# An antibody Fv against a DUF1330 domain protein

The target was a DUF1330 domain-containing protein from Alphaproteobacteria: MSKGYVVALLKLTNKEHFVNDYATKVPAIIEEFGGRIVARTPNAHFREGKEFSLHVVVEFDDFEKGKEMMNSEKFKTIQEFRRANTDEDNSSFMLLEGGDTIS

The starting binder was an antibody Fv: VH: EVQLVESGGGLVQPGRSLTLSCGASGFTSDISLEHWVRQAPGKGLEWVSGIIVGFGFVGYADSVKGRFIISRDNAKNSLYLHMRSLTAEDTALYYCAKTEFSADTNSTAFQYWGQGTLVTVSS VL: QSVLTQPPSVSAAPGQKVAISCSGSTSKTLREAVSWYQQFPGTAPKLLLYDNNKRPSGIPDRFSGSKSGTSATLGITGLQTGDEAVYFCSTYDSDTEQKLFGGGTKLTVL

Binder residues carry the prefix H: (heavy chain) or L: (light chain), and target residues carry none. Numbering runs sequentially along each chain.

The site centered on a helical stretch from K15 to K25, preceded by a loop bearing L12, T13 and N14. Around it lay R40, S53 and L54 in strands, P42 in a loop, and the helical A84 and N85. All complexes here were computer models, and all binding outcomes were predicted from them, not measured.

Each design altered the working design, meaning the best found up to that point, and was compared with it.

## CDR-L3 and CDR-H2 around the helix

Design 1 made the change L:Y92→F in CDR-L3, where the tyrosine rested against N14. It was predicted to bind about as well as the starting Fv, which remained the working design. Phenylalanine kept the contact, suggesting that the hydroxyl added little in this setting.

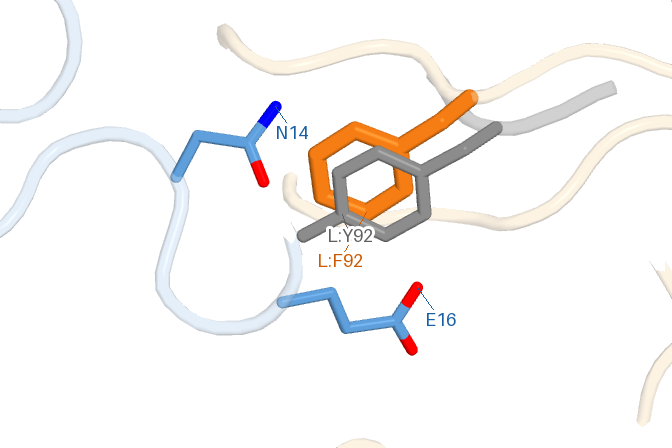
L:Y92→F beside N14 and E16, with the old side chain gray, the new one orange and target residues blue. Dashes in these pictures mark polar contacts in a single prediction; the description keeps to bonds found in a majority of the models.

Design 2 introduced H:F55→Q in CDR-H2, replacing a ring that lay against V19, A23 and R40. It was predicted to bind far worse and was discarded. The complex could not be modeled reliably, so no new contacts could be assigned. A flexible amide was probably a poor substitute for a flat, nonpolar ring over valine and alanine.

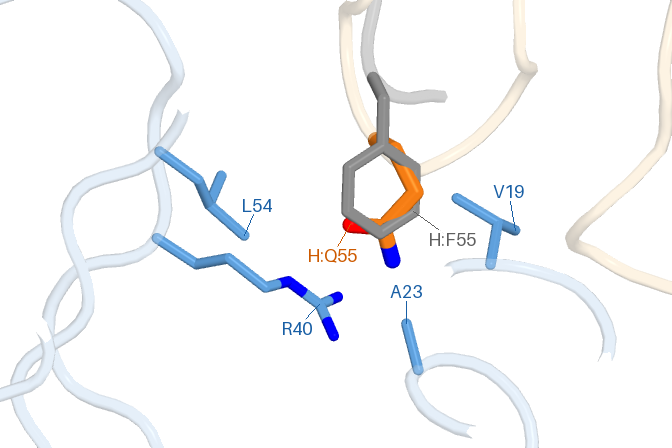
H:F55→Q with V19, A23, R40 and L54.

## The light chain near N14 and E16

Design 3 combined L:E32→D in CDR-L1 with L:S94→R in CDR-L3. The glutamate had hydrogen-bonded to N14, while the serine only grazed T13 and N14. The pair was predicted to bind better and became the working design. Aspartate preserved the bond to N14, and arginine reached out to hydrogen-bond with T13, N85 and the backbone of A84. Elsewhere, H:N106 gained contact with D21, and L:K99 settled against E16. Arginine's reach offered a plausible explanation, although neither change was tested alone.

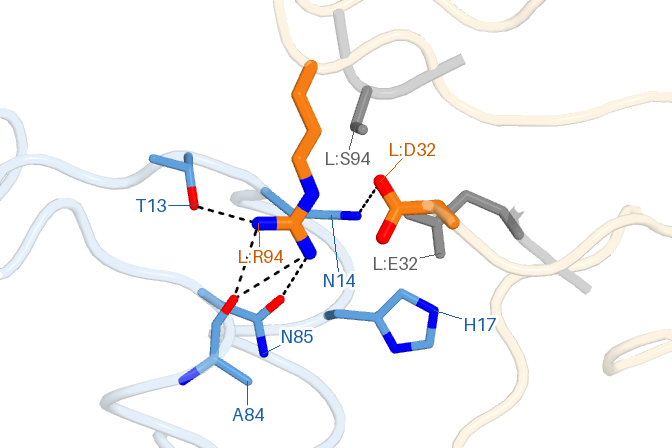
L:S94→R and L:E32→D with T13, N14, H17, A84 and N85.

Design 4 tested L:K99→H at a CDR-L3 lysine that touched E16 and formed a salt bridge with it. Predicted binding was essentially unchanged, and the lysine stayed. Histidine lay against E16 and hydrogen-bonded to it, so a polar partner apparently could serve without a full positive charge.

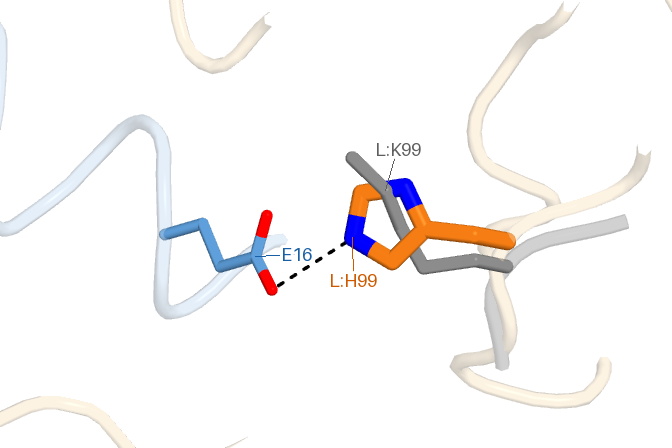
L:K99→H beside E16.

## Across the heavy-chain loops

In design 5, H:F57→N replaced a CDR-H2 ring in contact with L12, K15, V19 and P42. This design was predicted to bind far worse and was dropped. Asparagine only brushed K15, and the binder shifted on the target. The ring had probably helped fix the orientation by covering a nonpolar patch that a short amide could not.

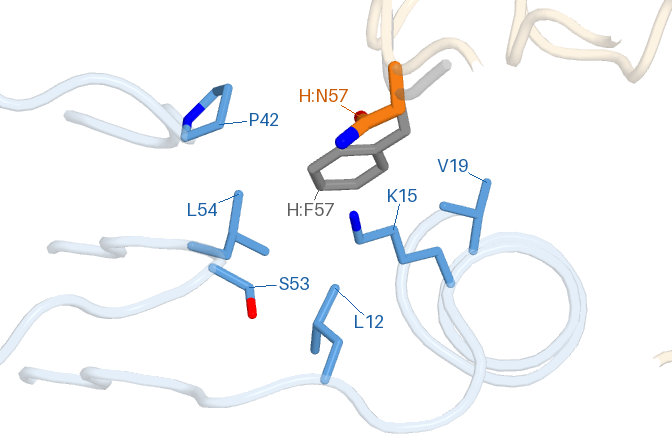
H:F57→N with L12, K15, V19, P42, S53 and L54.

Design 6 placed H:A103→P in CDR-H3, where alanine had only marginal contact with K25. The prediction was for similar binding, so the change was not kept. Proline made no lasting contact with the target, consistent with a peripheral position that tolerated a more constrained backbone.

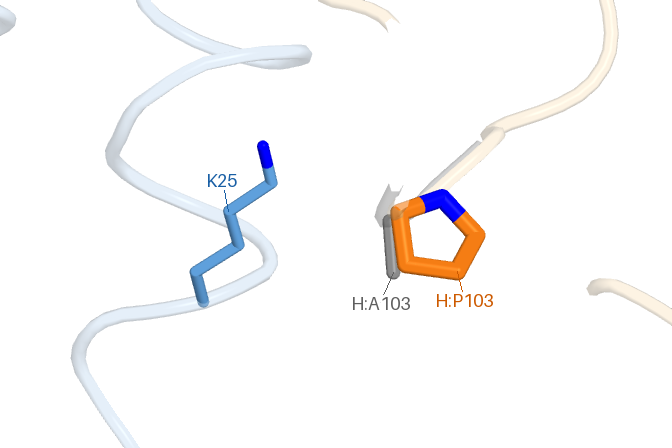
H:A103→P near K25.

Design 7 shortened a CDR-H2 side chain through H:I52→V. Isoleucine had touched K15, E16 and V19. Binding was predicted to be about the same, and isoleucine was retained. Valine touched only V19, while H:S102 gained a backbone hydrogen bond to K25. Either the contact with V19 was sufficient or the gain offset the losses.

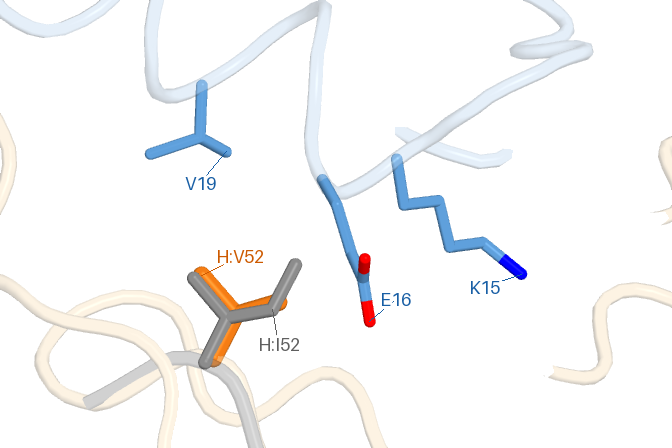
H:I52→V with K15, E16 and V19.

Design 8 made H:T108→S in CDR-H3, removing a methyl group from a residue that sat against E16 and H17. It was predicted to bind worse and was set aside. Serine still touched E16 and even hydrogen-bonded to it, but lost H17. Nearby, H:N106 lost contact with D21, and its backbone hydrogen bond moved from H17 to N20. Threonine's branched shape may have seated the loop in a way the added bond could not replace.

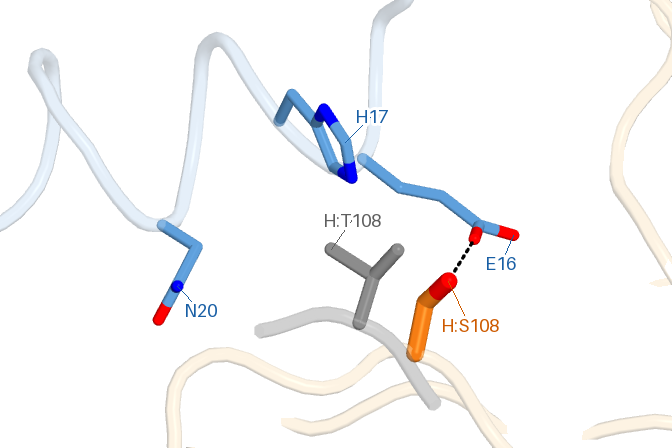
H:T108→S with E16, H17 and N20.

## Charged residues and the approach to E16

Design 9 paired H:D30→E in CDR-H1 with L:K99→H. The aspartate had no persistent target contact, and the lysine was salt-bridged to E16. No real difference in binding was predicted, and neither change was adopted. Glutamate also failed to engage the target, while histidine again touched and hydrogen-bonded to E16, echoing design 4.

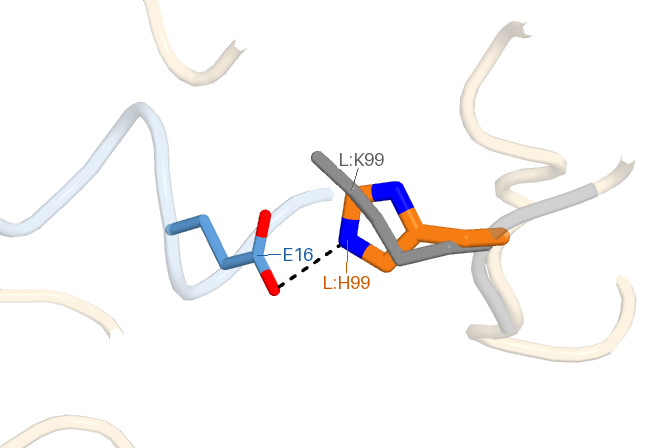
L:K99→H next to E16.

Design 10 introduced a charge with H:L33→K, at a CDR-H1 leucine lying against E16. It was predicted to bind about equally well, leaving the working design as it was. Lysine kept the contact and added a salt bridge. L:D32 gained a hydrogen bond to H17, and L:Y92 bonded to N14 and touched H17. However, H:I52 lost E16, and H:N106 lost H17 and D21. These losses, or the cost of drawing charges out of water, may have canceled the gains.

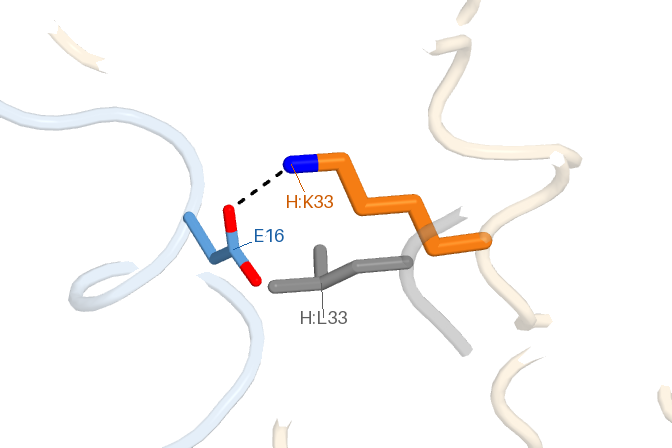
H:L33→K beside E16.

## CDR-H3 and CDR-H2 along the helix

Design 11 carried H:S102→T, at a CDR-H3 serine that skimmed N20 and K25. Predicted binding held level, and the change was left out. Threonine only grazed K25, although H:T105 gained a backbone hydrogen bond to that residue. The added methyl group seemed to have little surface to cover.

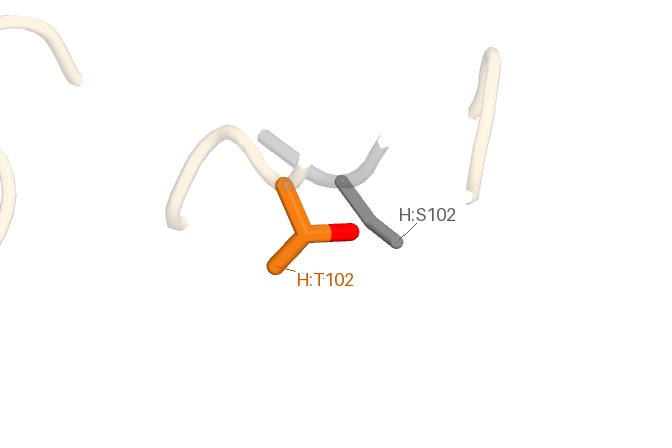
H:S102→T, with no target residue near enough to be drawn.

Design 12 combined H:I52→Y and H:F55→T. The isoleucine had contacted K15, E16 and V19, and the phenylalanine V19, A23 and R40. The combination was predicted to bind far worse and was rejected. Tyrosine kept the isoleucine's partners, but threonine reached only V19. L:R94 lost its bonds to T13 and A84, and H:N106 its bond to H17, despite new contacts from H:T108 to E16 and L:E97 to K15. Given design 2, losing the H:F55 ring was a likely cause, though the bulkier tyrosine may have contributed.

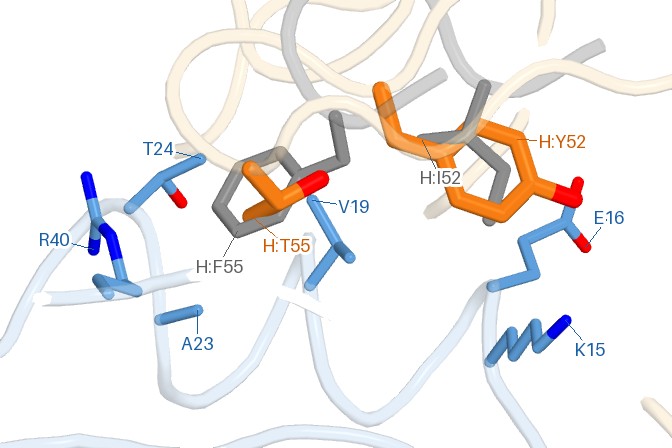
H:F55→T and H:I52→Y with K15, E16, V19, A23, T24 and R40.

Design 13 made H:F101→W and H:T105→E, both in CDR-H3. Phenylalanine had rested on V19 and N20, while threonine lightly touched N20 and K25. The result was predicted to bind worse and was not carried forward. Tryptophan contacted N20 and T24 but left V19, glutamate found no stable partner, and H:N106 lost its backbone bond to H17. The larger ring may have displaced the loop, but its effect could not be separated from that of the new charge.

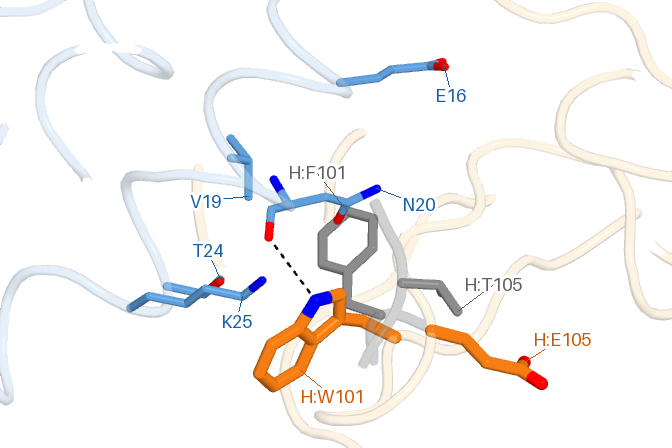
H:F101→W and H:T105→E with E16, V19, N20, T24 and K25.

Design 14 joined H:S102→T to H:N106→Q. The serine lay at the fringe of N20 and K25, whereas the asparagine touched D21, hydrogen-bonded to K25 and made a backbone hydrogen bond with H17. Comparable binding was predicted, so the working design stood. Threonine had no lasting contact, glutamine merely skimmed H17, N20, D21 and K25, and L:R94 gained packing with T13. The asparagine's bonds thus seemed dispensable, perhaps because water could replace them.

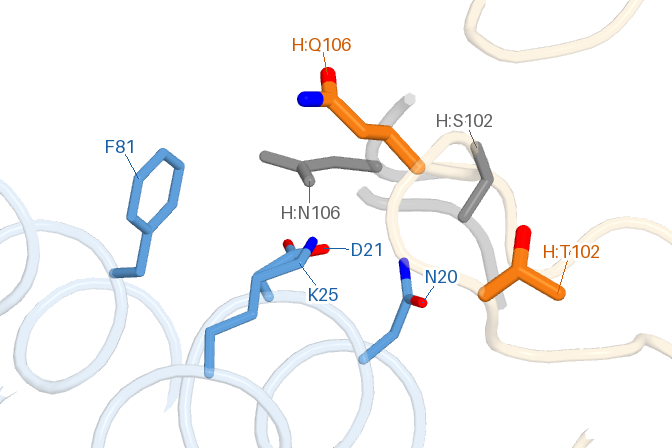
H:N106→Q and H:S102→T with N20, D21, K25 and F81.

## The CDR3 loops around H17 and N20

Design 15 made L:R94→W, replacing the arginine that hydrogen-bonded to T13, N85 and the A84 backbone. It was predicted to bind better and became the working design. Tryptophan gave up those bonds and lay against N14 and H17, while L:D32 gained packing and a hydrogen bond with H17. H:T108 lost E16 and H17, and the backbone bond of H:N106 moved from H17 to N20. A broad, rigid ring can cover amide and imidazole groups, and this probably offered more than the exposed bonds of a flexible arginine.

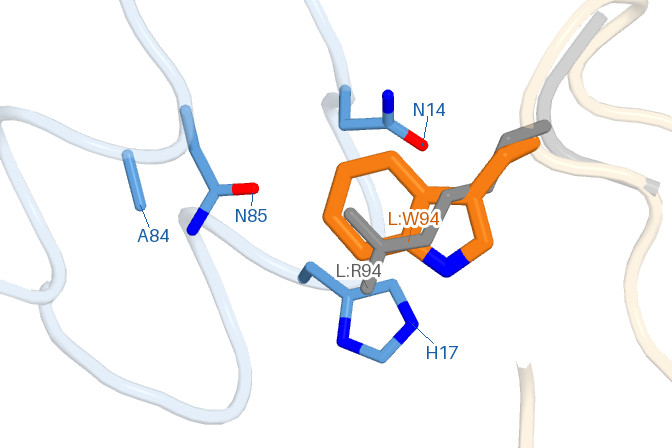
L:R94→W with N14, H17, A84 and N85, the old binder superimposed on the new pose.

Design 16 combined H:N106→Y with L:E97→I in CDR-L3. The asparagine touched D21 and hydrogen-bonded to K25 and, through a backbone bond, to N20. The glutamate held K15 by a salt bridge and a hydrogen bond to its backbone. Binding was predicted to be far worse, and both changes were discarded. Tyrosine touched D21 and K25 without hydrogen bonding, and isoleucine only brushed T13. Since design 14 had tolerated losing the asparagine's bonds, the loss at K15 was the likelier cause, although tyrosine's bulk could not be ruled out.

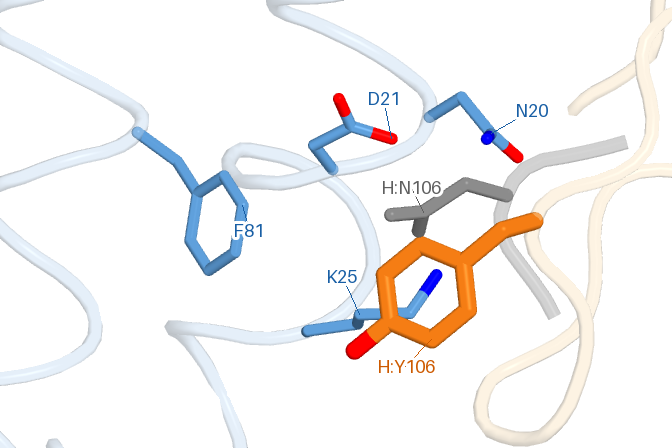
H:N106→Y with N20, D21, K25 and F81.

Design 17 tested H:T108→I, where threonine now rested against N20. It was predicted to bind much like the working design, which kept its threonine. Isoleucine touched E16 and H17 as well as N20. Alongside the serine result, this suggested that branched bulk mattered more than the hydroxyl, with no benefit from further size.

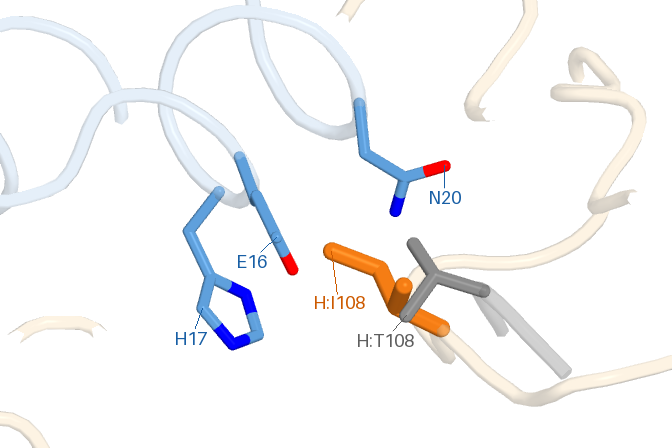
H:T108→I with E16, H17 and N20.

Design 18 paired H:F101→L with L:Y92→Q. Phenylalanine now contacted V19, N20 and T24, while tyrosine hydrogen-bonded to N14 and lay against E16 and H17. This pair was predicted to bind better and became the working design. Leucine touched only N20, and glutamine kept only the bond to N14. H:S102 gained a backbone hydrogen bond to K25 and L:E97 gained packing with N14, while H:N106 lost its bonds to N20 and K25. The contacts did not readily explain the improvement. Smaller side chains may have let the loops settle, but neither change could be credited alone.

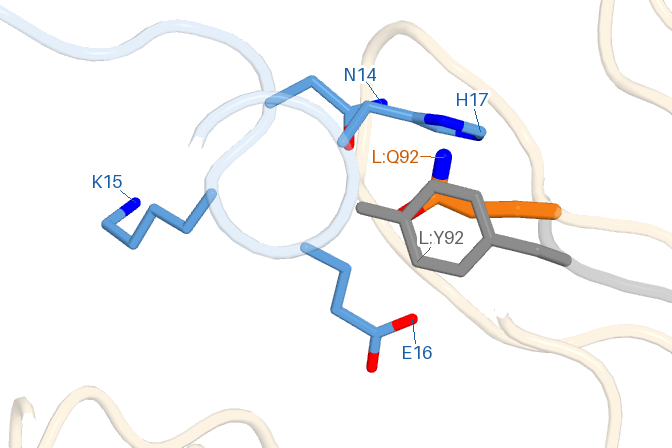
L:Y92→Q with N14, K15, E16 and H17.

## The resulting interface

Design 18 was the best overall: VH: EVQLVESGGGLVQPGRSLTLSCGASGFTSDISLEHWVRQAPGKGLEWVSGIIVGFGFVGYADSVKGRFIISRDNAKNSLYLHMRSLTAEDTALYYCAKTELSADTNSTAFQYWGQGTLVTVSS VL: QSVLTQPPSVSAAPGQKVAISCSGSTSKTLRDAVSWYQQFPGTAPKLLLYDNNKRPSGIPDRFSGSKSGTSATLGITGLQTGDEAVYFCSTQDWDTEQKLFGGGTKLTVL

It differed from the start by H:F101→L, L:E32→D, L:Y92→Q and L:S94→W, the tryptophan having arrived by way of arginine. It was predicted to bind far better than the starting Fv, and its interface was modeled with confidence.

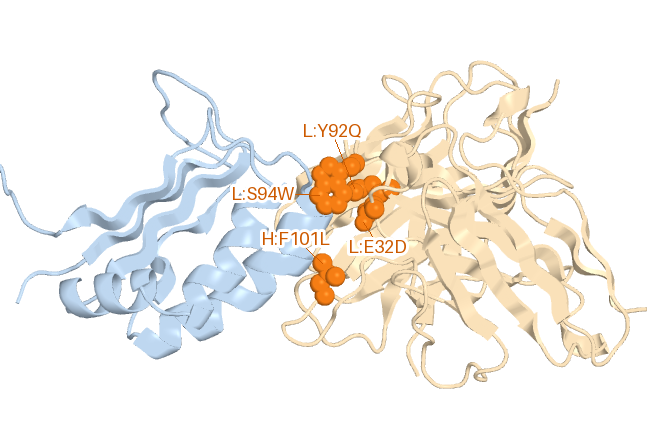
The whole final complex, with the target pale blue, the binder pale orange and side chains differing from the start as orange spheres.

## What the target favored

The predictions favored large nonpolar rings in CDR-H2: H:F55 over V19, A23, R40 and L54, and H:F57 against L12, K15, P42 and S53. Beside them, isoleucine or valine suited H:52.

On the light chain, they favored tryptophan at L:94 against N14 and H17, accompanied by hydrogen bonds from L:D32 to H17 and L:Q92 to N14. They supported keeping the acidic L:E97 opposite K15, although it was never changed alone, and accepted lysine or histidine at L:99 opposite E16. In CDR-H3, a branched residue suited H:108, and leucine at H:101 was favored in combination with L:Q92.

The clearest thing to avoid was a smaller polar residue at H:55 or H:57. Serine at H:108 was also disfavored, as were the pairings of H:W101 with H:E105 and H:Y106 with L:I97. Neither an extra salt bridge to E16 nor small changes at H:30, H:102 and H:103 improved predicted binding.